# Mutating a minibinder against an NTF2-family protein

A lone arginine, set on a strand near valines and isoleucines, marks this site on a nuclear transport factor 2 family protein from Alphaproteobacteria. Every structure and binding outcome here was computed, not measured.

Target, possibly one domain of the protein: MDKIHLAQFAEATAHNDPDTAFKHVSEHIVLHSPIFDDAFIGKAEVRRVIQAVKSIVDATARTGIAEGDDRVVVFNTITLGGVSAETAELIQVDADGLIDRITVMWRPLRALLEGQGRLAGLLGRDR

Starting 78-residue minibinder: SDEVREVRRVFRDRERSSEDRRRFLEEAVARLERSGDREEIIEIFAALFFQFPASGDPENFAIISEAYEEYRRRRRRQ

Folding the sequences together gives this model.
């Protein structure tokens, strides 16, 4: 597996450069939300979702990573609306090494409820 | 990989100086270049960039970024 795209995505993300980061994302990317049932599909839609979530998060701290052959999991703590969450983001690549799936997980439930309340209007989702 | 895990351990070690971390990374990359292990070099940089974003760890990010740019510069000359 060629990991050049993954490394360049990581570098760009680490530098807060989404324009560069998204050059390494598949047009067919799927993002699975911790909150909303239906996936977000496509590069532009996923970028919109990531920006919306960043707009409501007050602080993020990277707490660790785990690596596999075609994936990485990134662990954080975040705060939003006076509530703290632990998060994991599973990032997977396709055969060409482009990021094509992101699965986001949060705990505890009160953080998901806070996030749902803040994001529903921003993303146009009821649930 | 053992190399990815060891480099990450070094960059988390608060007792090491910035110069020690830089040197360790440069030596690891040079060793892997000599053995032709380009895939492992890329894995090291991906892991380090995922672990140490600029906003959370600007000193580590700067060390990693400088080493990555130098590695990429060498690659373009080849």
């Amino acid at each position: 597996m060629d990991k050049i795209h993954l490394a360049q995505f990581a570098e760009a993300t680490a530098h807060n450069d989404p324009d560069t980061a998204f050059k390494h994302v598949s047009e067919h990317i799927v993002l699975h939300s911790p909150i909303f049932d239906d996936a977000f599909i496509g590069k532009a839609e996923v970028r919109r979702v990531i920006q919306a979530v960043k707009s409501i998060v007050d602080a993020t701290a990277r707490t660790g990573i785990a690596e596999g052959d075609d994936r990485v999991v990134v662990f954080n703590t975040i705060t939003l609306g006076g509530v703290s969450a632990e998060t994991a983001e599973l990032i997977q690549v396709d055969a060409d090494g482009l990021i094509d799936r992101i699965t986001v997980m949060w705990r505890p439930l009160r953080a998901l409820l806070e996030g749902q309340g803040r994001l529903a209007g921003l993303l146009g989702r009821d649930r | 990989s053992d190399e990815v895990r060891e480099v990450r351990r070094v960059f988390r070690d608060r007792e090491r100086s910035s110069e020690d971390r830089r040197r360790f990374l440069e030596e690891a990359v040079a060793r892997l270049e000599r053995s032709g292990d380009r895939e492992e070099i890329i894995e090291i940089f991906a892991a380090l960039f995922f672990q140490f974003p600029a906003s959370g760890d600007p000193e580590n990010f700067a060390i990693i970024s400088e080493a990555y740019e130098e590695y990429r510069r060498r690659r373009r000359r080849q």

The binder's third helix lay against the target's N-terminal helix and neighbouring strands. All mutations were in the binder, and each trial was built on and compared with the current lead, initially the starting design.

## 1. A47->K + Y68->H

A47 grazed target I65 and E67, while Y68 rested on target E11. The variant was predicted to bind much worse and had no reliable pose. Lysine may have been too long for position 47, though either mutation could have been responsible.

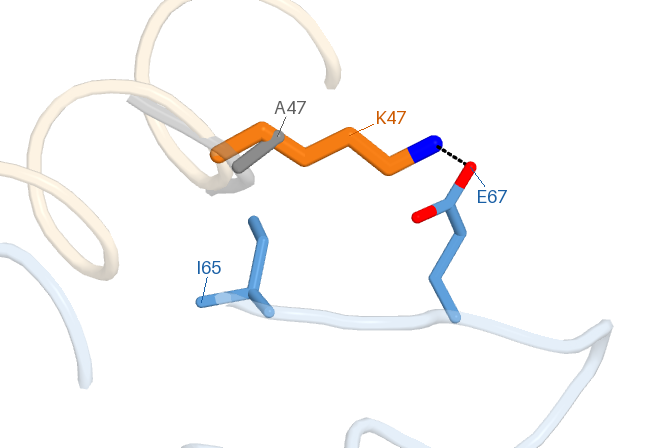
A47->K near target I65 and E67, with the old side chain gray, the new one orange and target residues blue. Dashes in these pictures mark polar contacts in a single prediction; the text follows the consensus of the predictions, so the two can differ.

## 2. R8->H + A47->G

R8 lay against target I65, close to where A47 brushed I65 and E67. Computed binding went down sharply. H8 only skimmed those residues, and although G47 made a backbone hydrogen bond to target E67, binder F50 lost I65. Shorter side chains probably left this edge poorly covered.

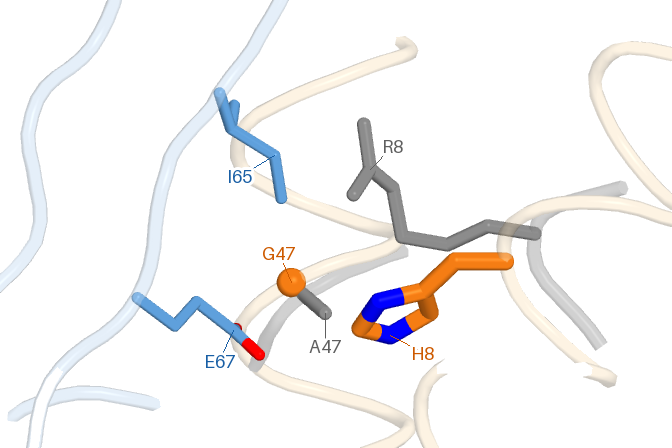
R8->H + A47->G beside target I65 and E67.

## 3. Q51->N + Y68->F

Q51 lightly touched the target strand from R62 to I65, and Y68 leaned on target E11. By the model, the variant was far less likely to bind. No dependable complex emerged to explain why such conservative changes cost so much.

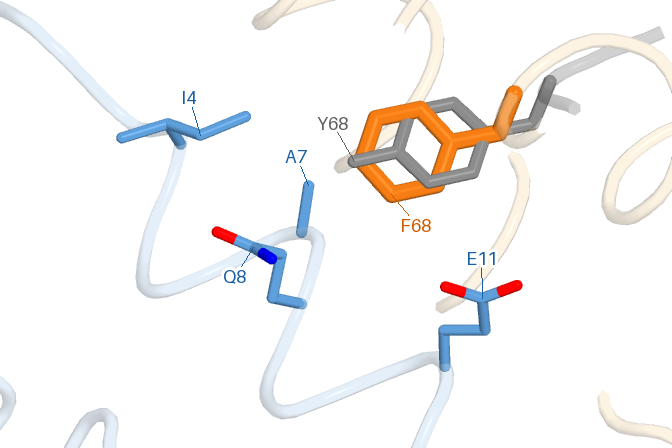
Y68->F with target I4, A7, Q8 and E11.

## 4. V4->R + F50->L

V4 just reached target E67. F50 sat among target L6, F9, A10, I65, V72, V74 and I91, with a backbone hydrogen bond to R62. Predicted binding was much worse, and the pose was uncertain. Leucine would fill less of that hydrophobic pocket, but its effect could not be separated from the arginine's.

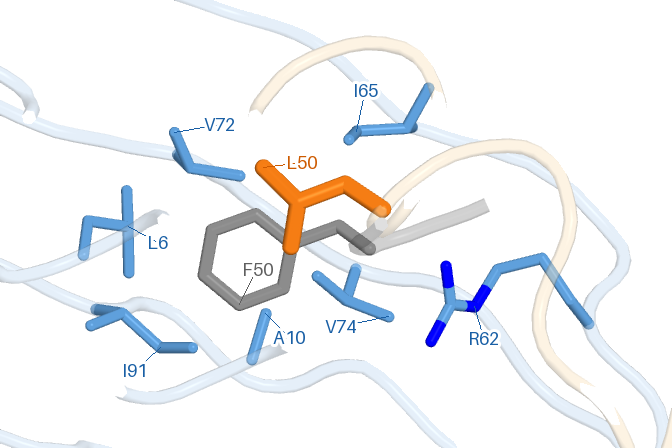
F50->L among target L6, A10, I65, V72 and V74.

## 5. R12->N + I42->A

R12 brushed target T63, and I42 pressed against target K3 and I4. This pair was predicted to bind better and became the current lead.

N12 made no lasting contact, while A42 kept K3. Binder R8 gained a salt bridge to target E67 and a hydrogen bond to the I65 backbone, and binder A46 reached target L6. Less bulk at 42 may have let the helix settle closer, although neither mutation was tested alone.

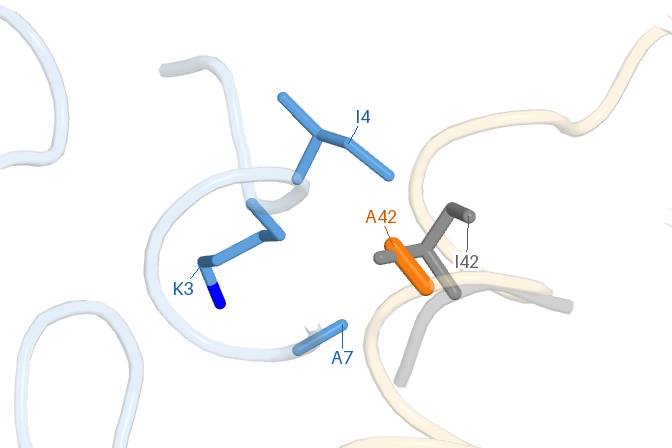
I42->A next to target K3, I4 and A7.

## 6. F50->L + P53->G

F50 occupied the hydrophobic pocket, and P53, in the following loop, touched target A14 and R62. Computed binding fell steeply. L50 no longer reached target F9 or I91, G53 scarcely met A14, and binder A54 lost its backbone hydrogen bond to A14. A looser loop may have been costly in this lead.

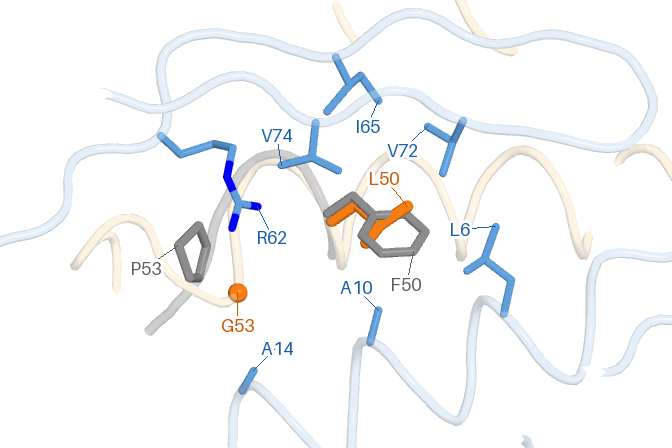
F50->L + P53->G with target L6, A10, A14 and R62.

## 7. A46->L + F50->L

A46 contacted target L6 and A7, one helical turn from F50 in the pocket. The model made this variant much less likely to bind and could not place it convincingly. Shifting bulk from 50 to 46 did not suit this lead, for reasons left unresolved.

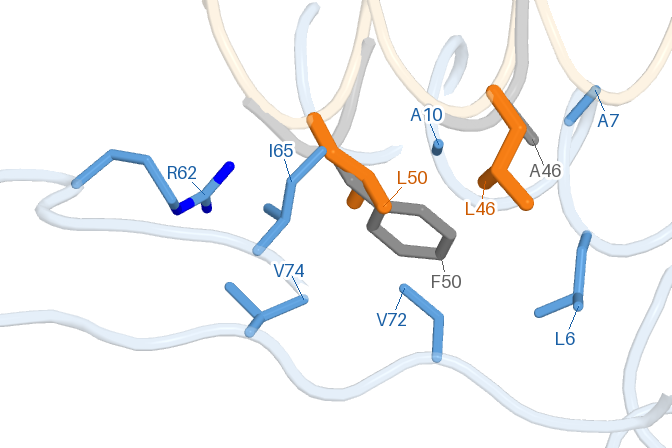
A46->L + F50->L near target L6, A7, A10 and V72.

## 8. F50->Y + Q51->K

F50 filled the pocket while Q51 lay against target I65. The pair was predicted to bind far worse, without a trustworthy pose. Burying a tyrosine hydroxyl among nonpolar side chains was one plausible cost, and bringing lysine near target R62 was another.

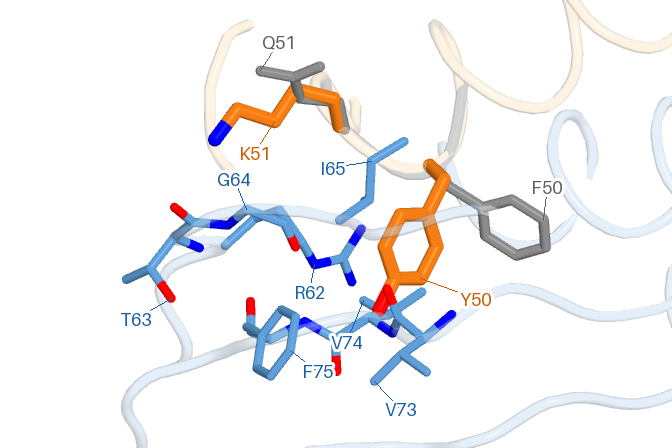
F50->Y + Q51->K laid onto the earlier design's pose, near target R62, I65 and V74.

## 9. A42->L + F49->V

A42 touched target K3, and F49 covered target A10, E11 and A14. Computed binding dropped heavily, with no settled pose. Small alanines leave a shallow surface that a broad ring can cover, and valine probably could not. Leucine also restored bulk at 42.

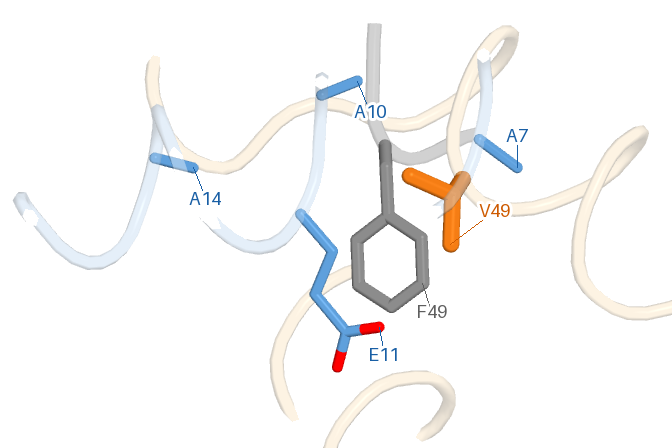
F49->V opposite target A7, A10, E11 and A14.

## 10. A42->L + F49->I

Again A42 began against target K3, and F49 across target A10, E11 and A14. This variant too was far less likely to bind, by the model, and its placement was doubtful. Isoleucine was no rescue, but because both attempts included L42, the loss could not be pinned on position 49.

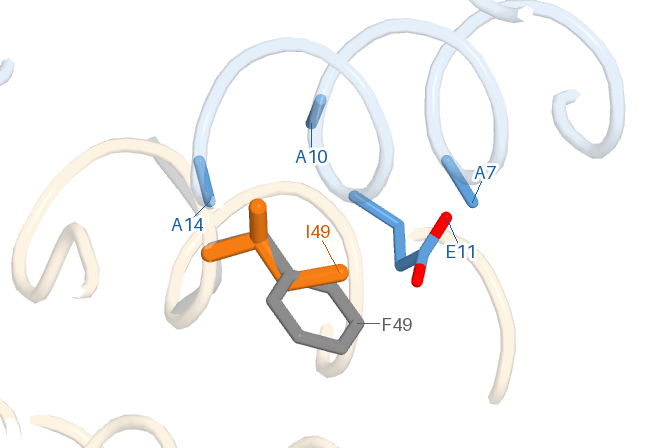
F49->I laid onto the earlier design's pose, facing target A10, E11 and A14.

## 11. R8->E + E43->M

R8 held target I65 and formed a salt bridge with E67, while E43 paired with target K3. Predicted binding was far worse, and no credible complex formed. The mutations removed both charge pairs and probably set E8 against the like-charged E67.

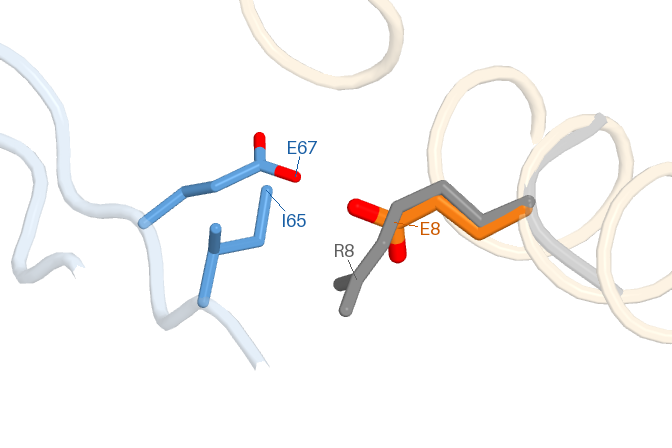
R8->E laid onto the earlier design's pose, beside target I65 and E67.

## 12. V4->L + E39->K

V4 skimmed target E67. E39 hydrogen-bonded to the backbone of target D2, despite their like charges. Computed binding went down markedly. L4 remained peripheral, K39 hardly touched D2, and binder E43 lost its salt bridge to target K3. The backbone bond may have been worth more than a nominally attractive charge.

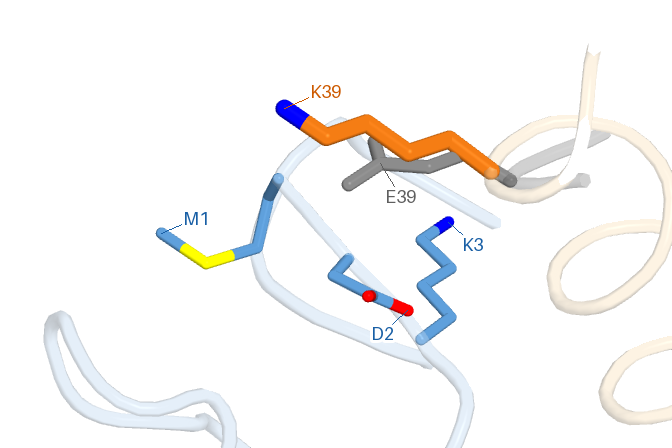
E39->K by target M1, D2 and K3.

## 13. A47->S + Y68->F

A47 had only glancing contact with target I65 and E67, and Y68 rested on target E11. By the model, the variant was more likely to bind, and it became the current lead.

S47 hydrogen-bonded to E67, and F68 spread across target I4, A7, Q8 and E11. Binder S65 gained a hydrogen bond to E11, and binder R75 a salt bridge to target D2, though the E43 bridge to target K3 was lost. Serine apparently supplied a donor with little bulk, while the fourth helix engaged more fully. Y68->F had also been part of the loss in trial 3, so its value may depend on context.

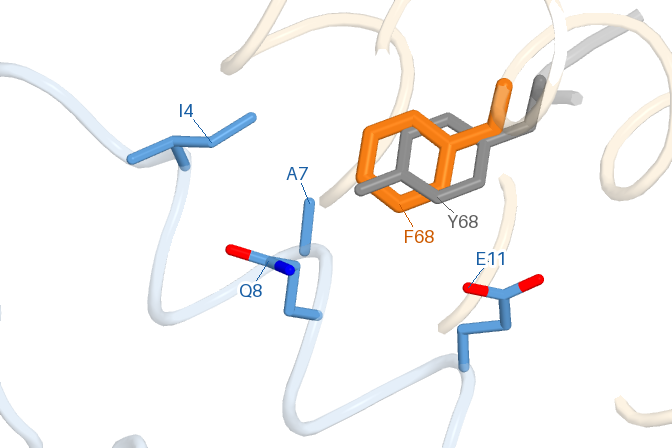
Y68->F against target I4, A7, Q8 and E11.

## 14. F50->L + P53->G

In this lead, F50 still occupied the pocket, and P53 touched target R62. Predicted binding was essentially unchanged, so the lead was kept. L50 gave up target I65 and I91 but retained its backbone bond to R62, and binder E43 regained its bridge to target K3. The same pair had been costly in trial 6, suggesting that the added contacts now cushioned it.

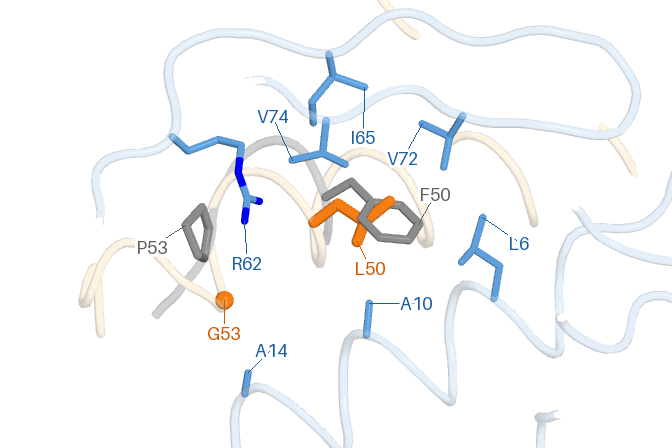
F50->L + P53->G with target A10, A14, R62 and I65.

## 15. E39->A + F68->L

E39 lay against target M1 and D2, hydrogen-bonding to the M1 backbone. F68 covered target I4, A7, Q8 and E11. The variant was predicted to bind much worse. Both replacements kept only faint contacts, and binder R75 lost its bridge to target D2. Together they probably loosened the hold on the target's N-terminal end.

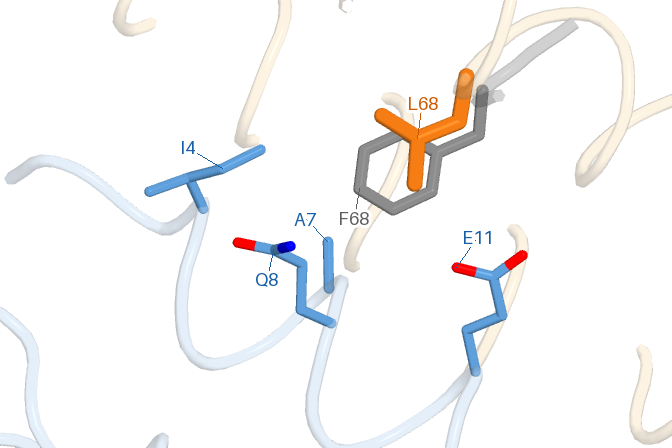
F68->L facing target I4, A7, Q8 and E11.

## 16. A46->T + P53->R

A46 sat against target L6 and A7, and P53 against target R62. Computed binding plunged, leaving the pose in doubt. Arginine could have been repelled by R62, while threonine put a polar, branched side chain on a nonpolar helical face.

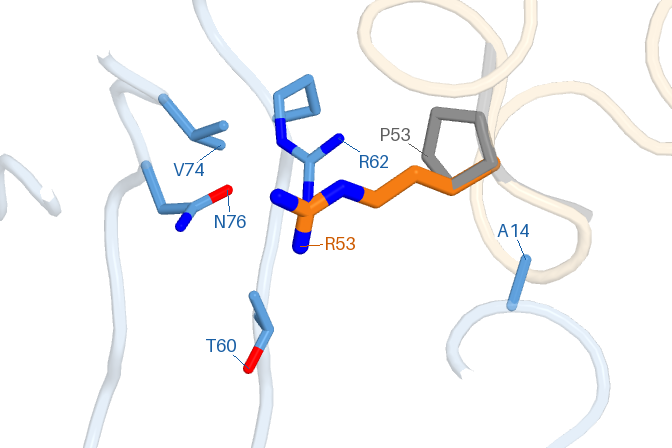
P53->R laid onto the earlier design's pose, near target A14, T60 and R62.

## 17. E43->D + A46->L

E43 touched target K3 without a salt bridge, and A46 contacted target L6 and A7. Computed binding went up, making this the current lead.

D43 formed a salt bridge with K3, and L46 extended to target K3 and V72 while keeping L6 and A7. Binder F50 lost target L6 and I91, so leucine seemed to take over part of the pocket. Unlike in trial 7, L46 had F50 beside it and a different background, and it shared the credit with D43.

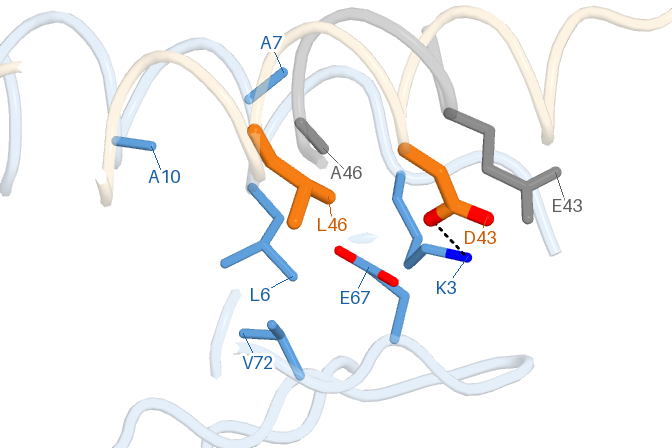
E43->D + A46->L with target K3, L6, A7 and V72.

## 18. F50->L + Q51->E

F50 contacted target A10, I65, V72 and V74, and Q51 grazed target R62 and I65. The variant was about as likely to bind, by the model, and was not carried forward. L50 lost V72 but kept its backbone bond to R62, while E51 formed no salt bridge. Leucine again appeared tolerable in a better-anchored binder.

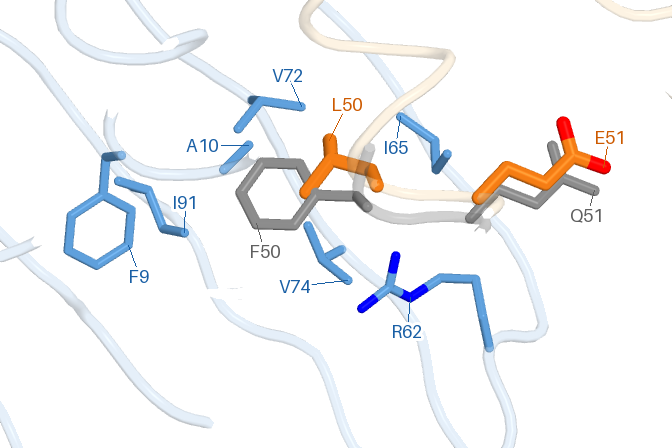
F50->L + Q51->E near target A10, R62, I65 and V74.

## The final design

The best design came from trial 17 and carried R12->N + I42->A + E43->D + A46->L + A47->S + Y68->F. It was predicted to bind far better than the start, with a confidently modelled interface.

Final sequence: SDEVREVRRVFNDRERSSEDRRRFLEEAVARLERSGDREEIADIFLSLFFQFPASGDPENFAIISEAFEEYRRRRRRQ

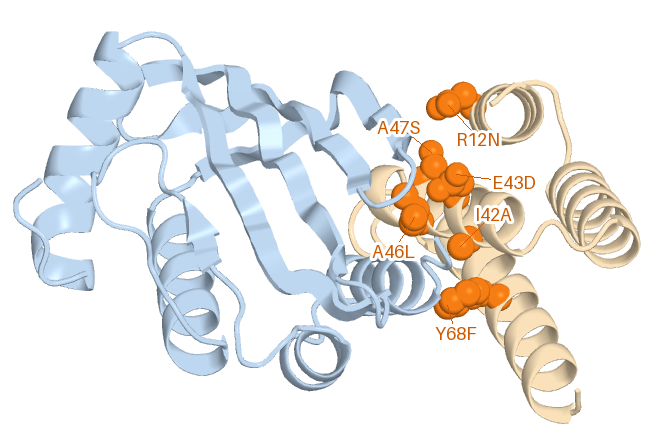
The whole final complex, with the target pale blue, the binder pale orange and side chains that differ from the start as orange spheres.

## What this target wants

The predictions favored a hydrophobic centre, with binder L46 against target L6, A7 and V72, and F50 against A10, I65, V72 and V74. Leucine at 50 was tolerated only in later leads. Aromatic rings at binder 49, 61 and 68 covered the target helix from I4 to H15.

Around that centre, they favored a small residue at binder 42 and matched polar partners: binder R8 and S47 for target E67, D43 for K3, S65 for E11, R75 for D2, and E39 for the M1 backbone.

Because mutations came in pairs, the warnings are tentative. The predictions disfavored variants with added bulk at 42, lysine or glycine at 47, hydroxyl groups at 46 or 50, smaller side chains at 49 or 68, positive charge at 51 or 53, or replacement of R8 or E39.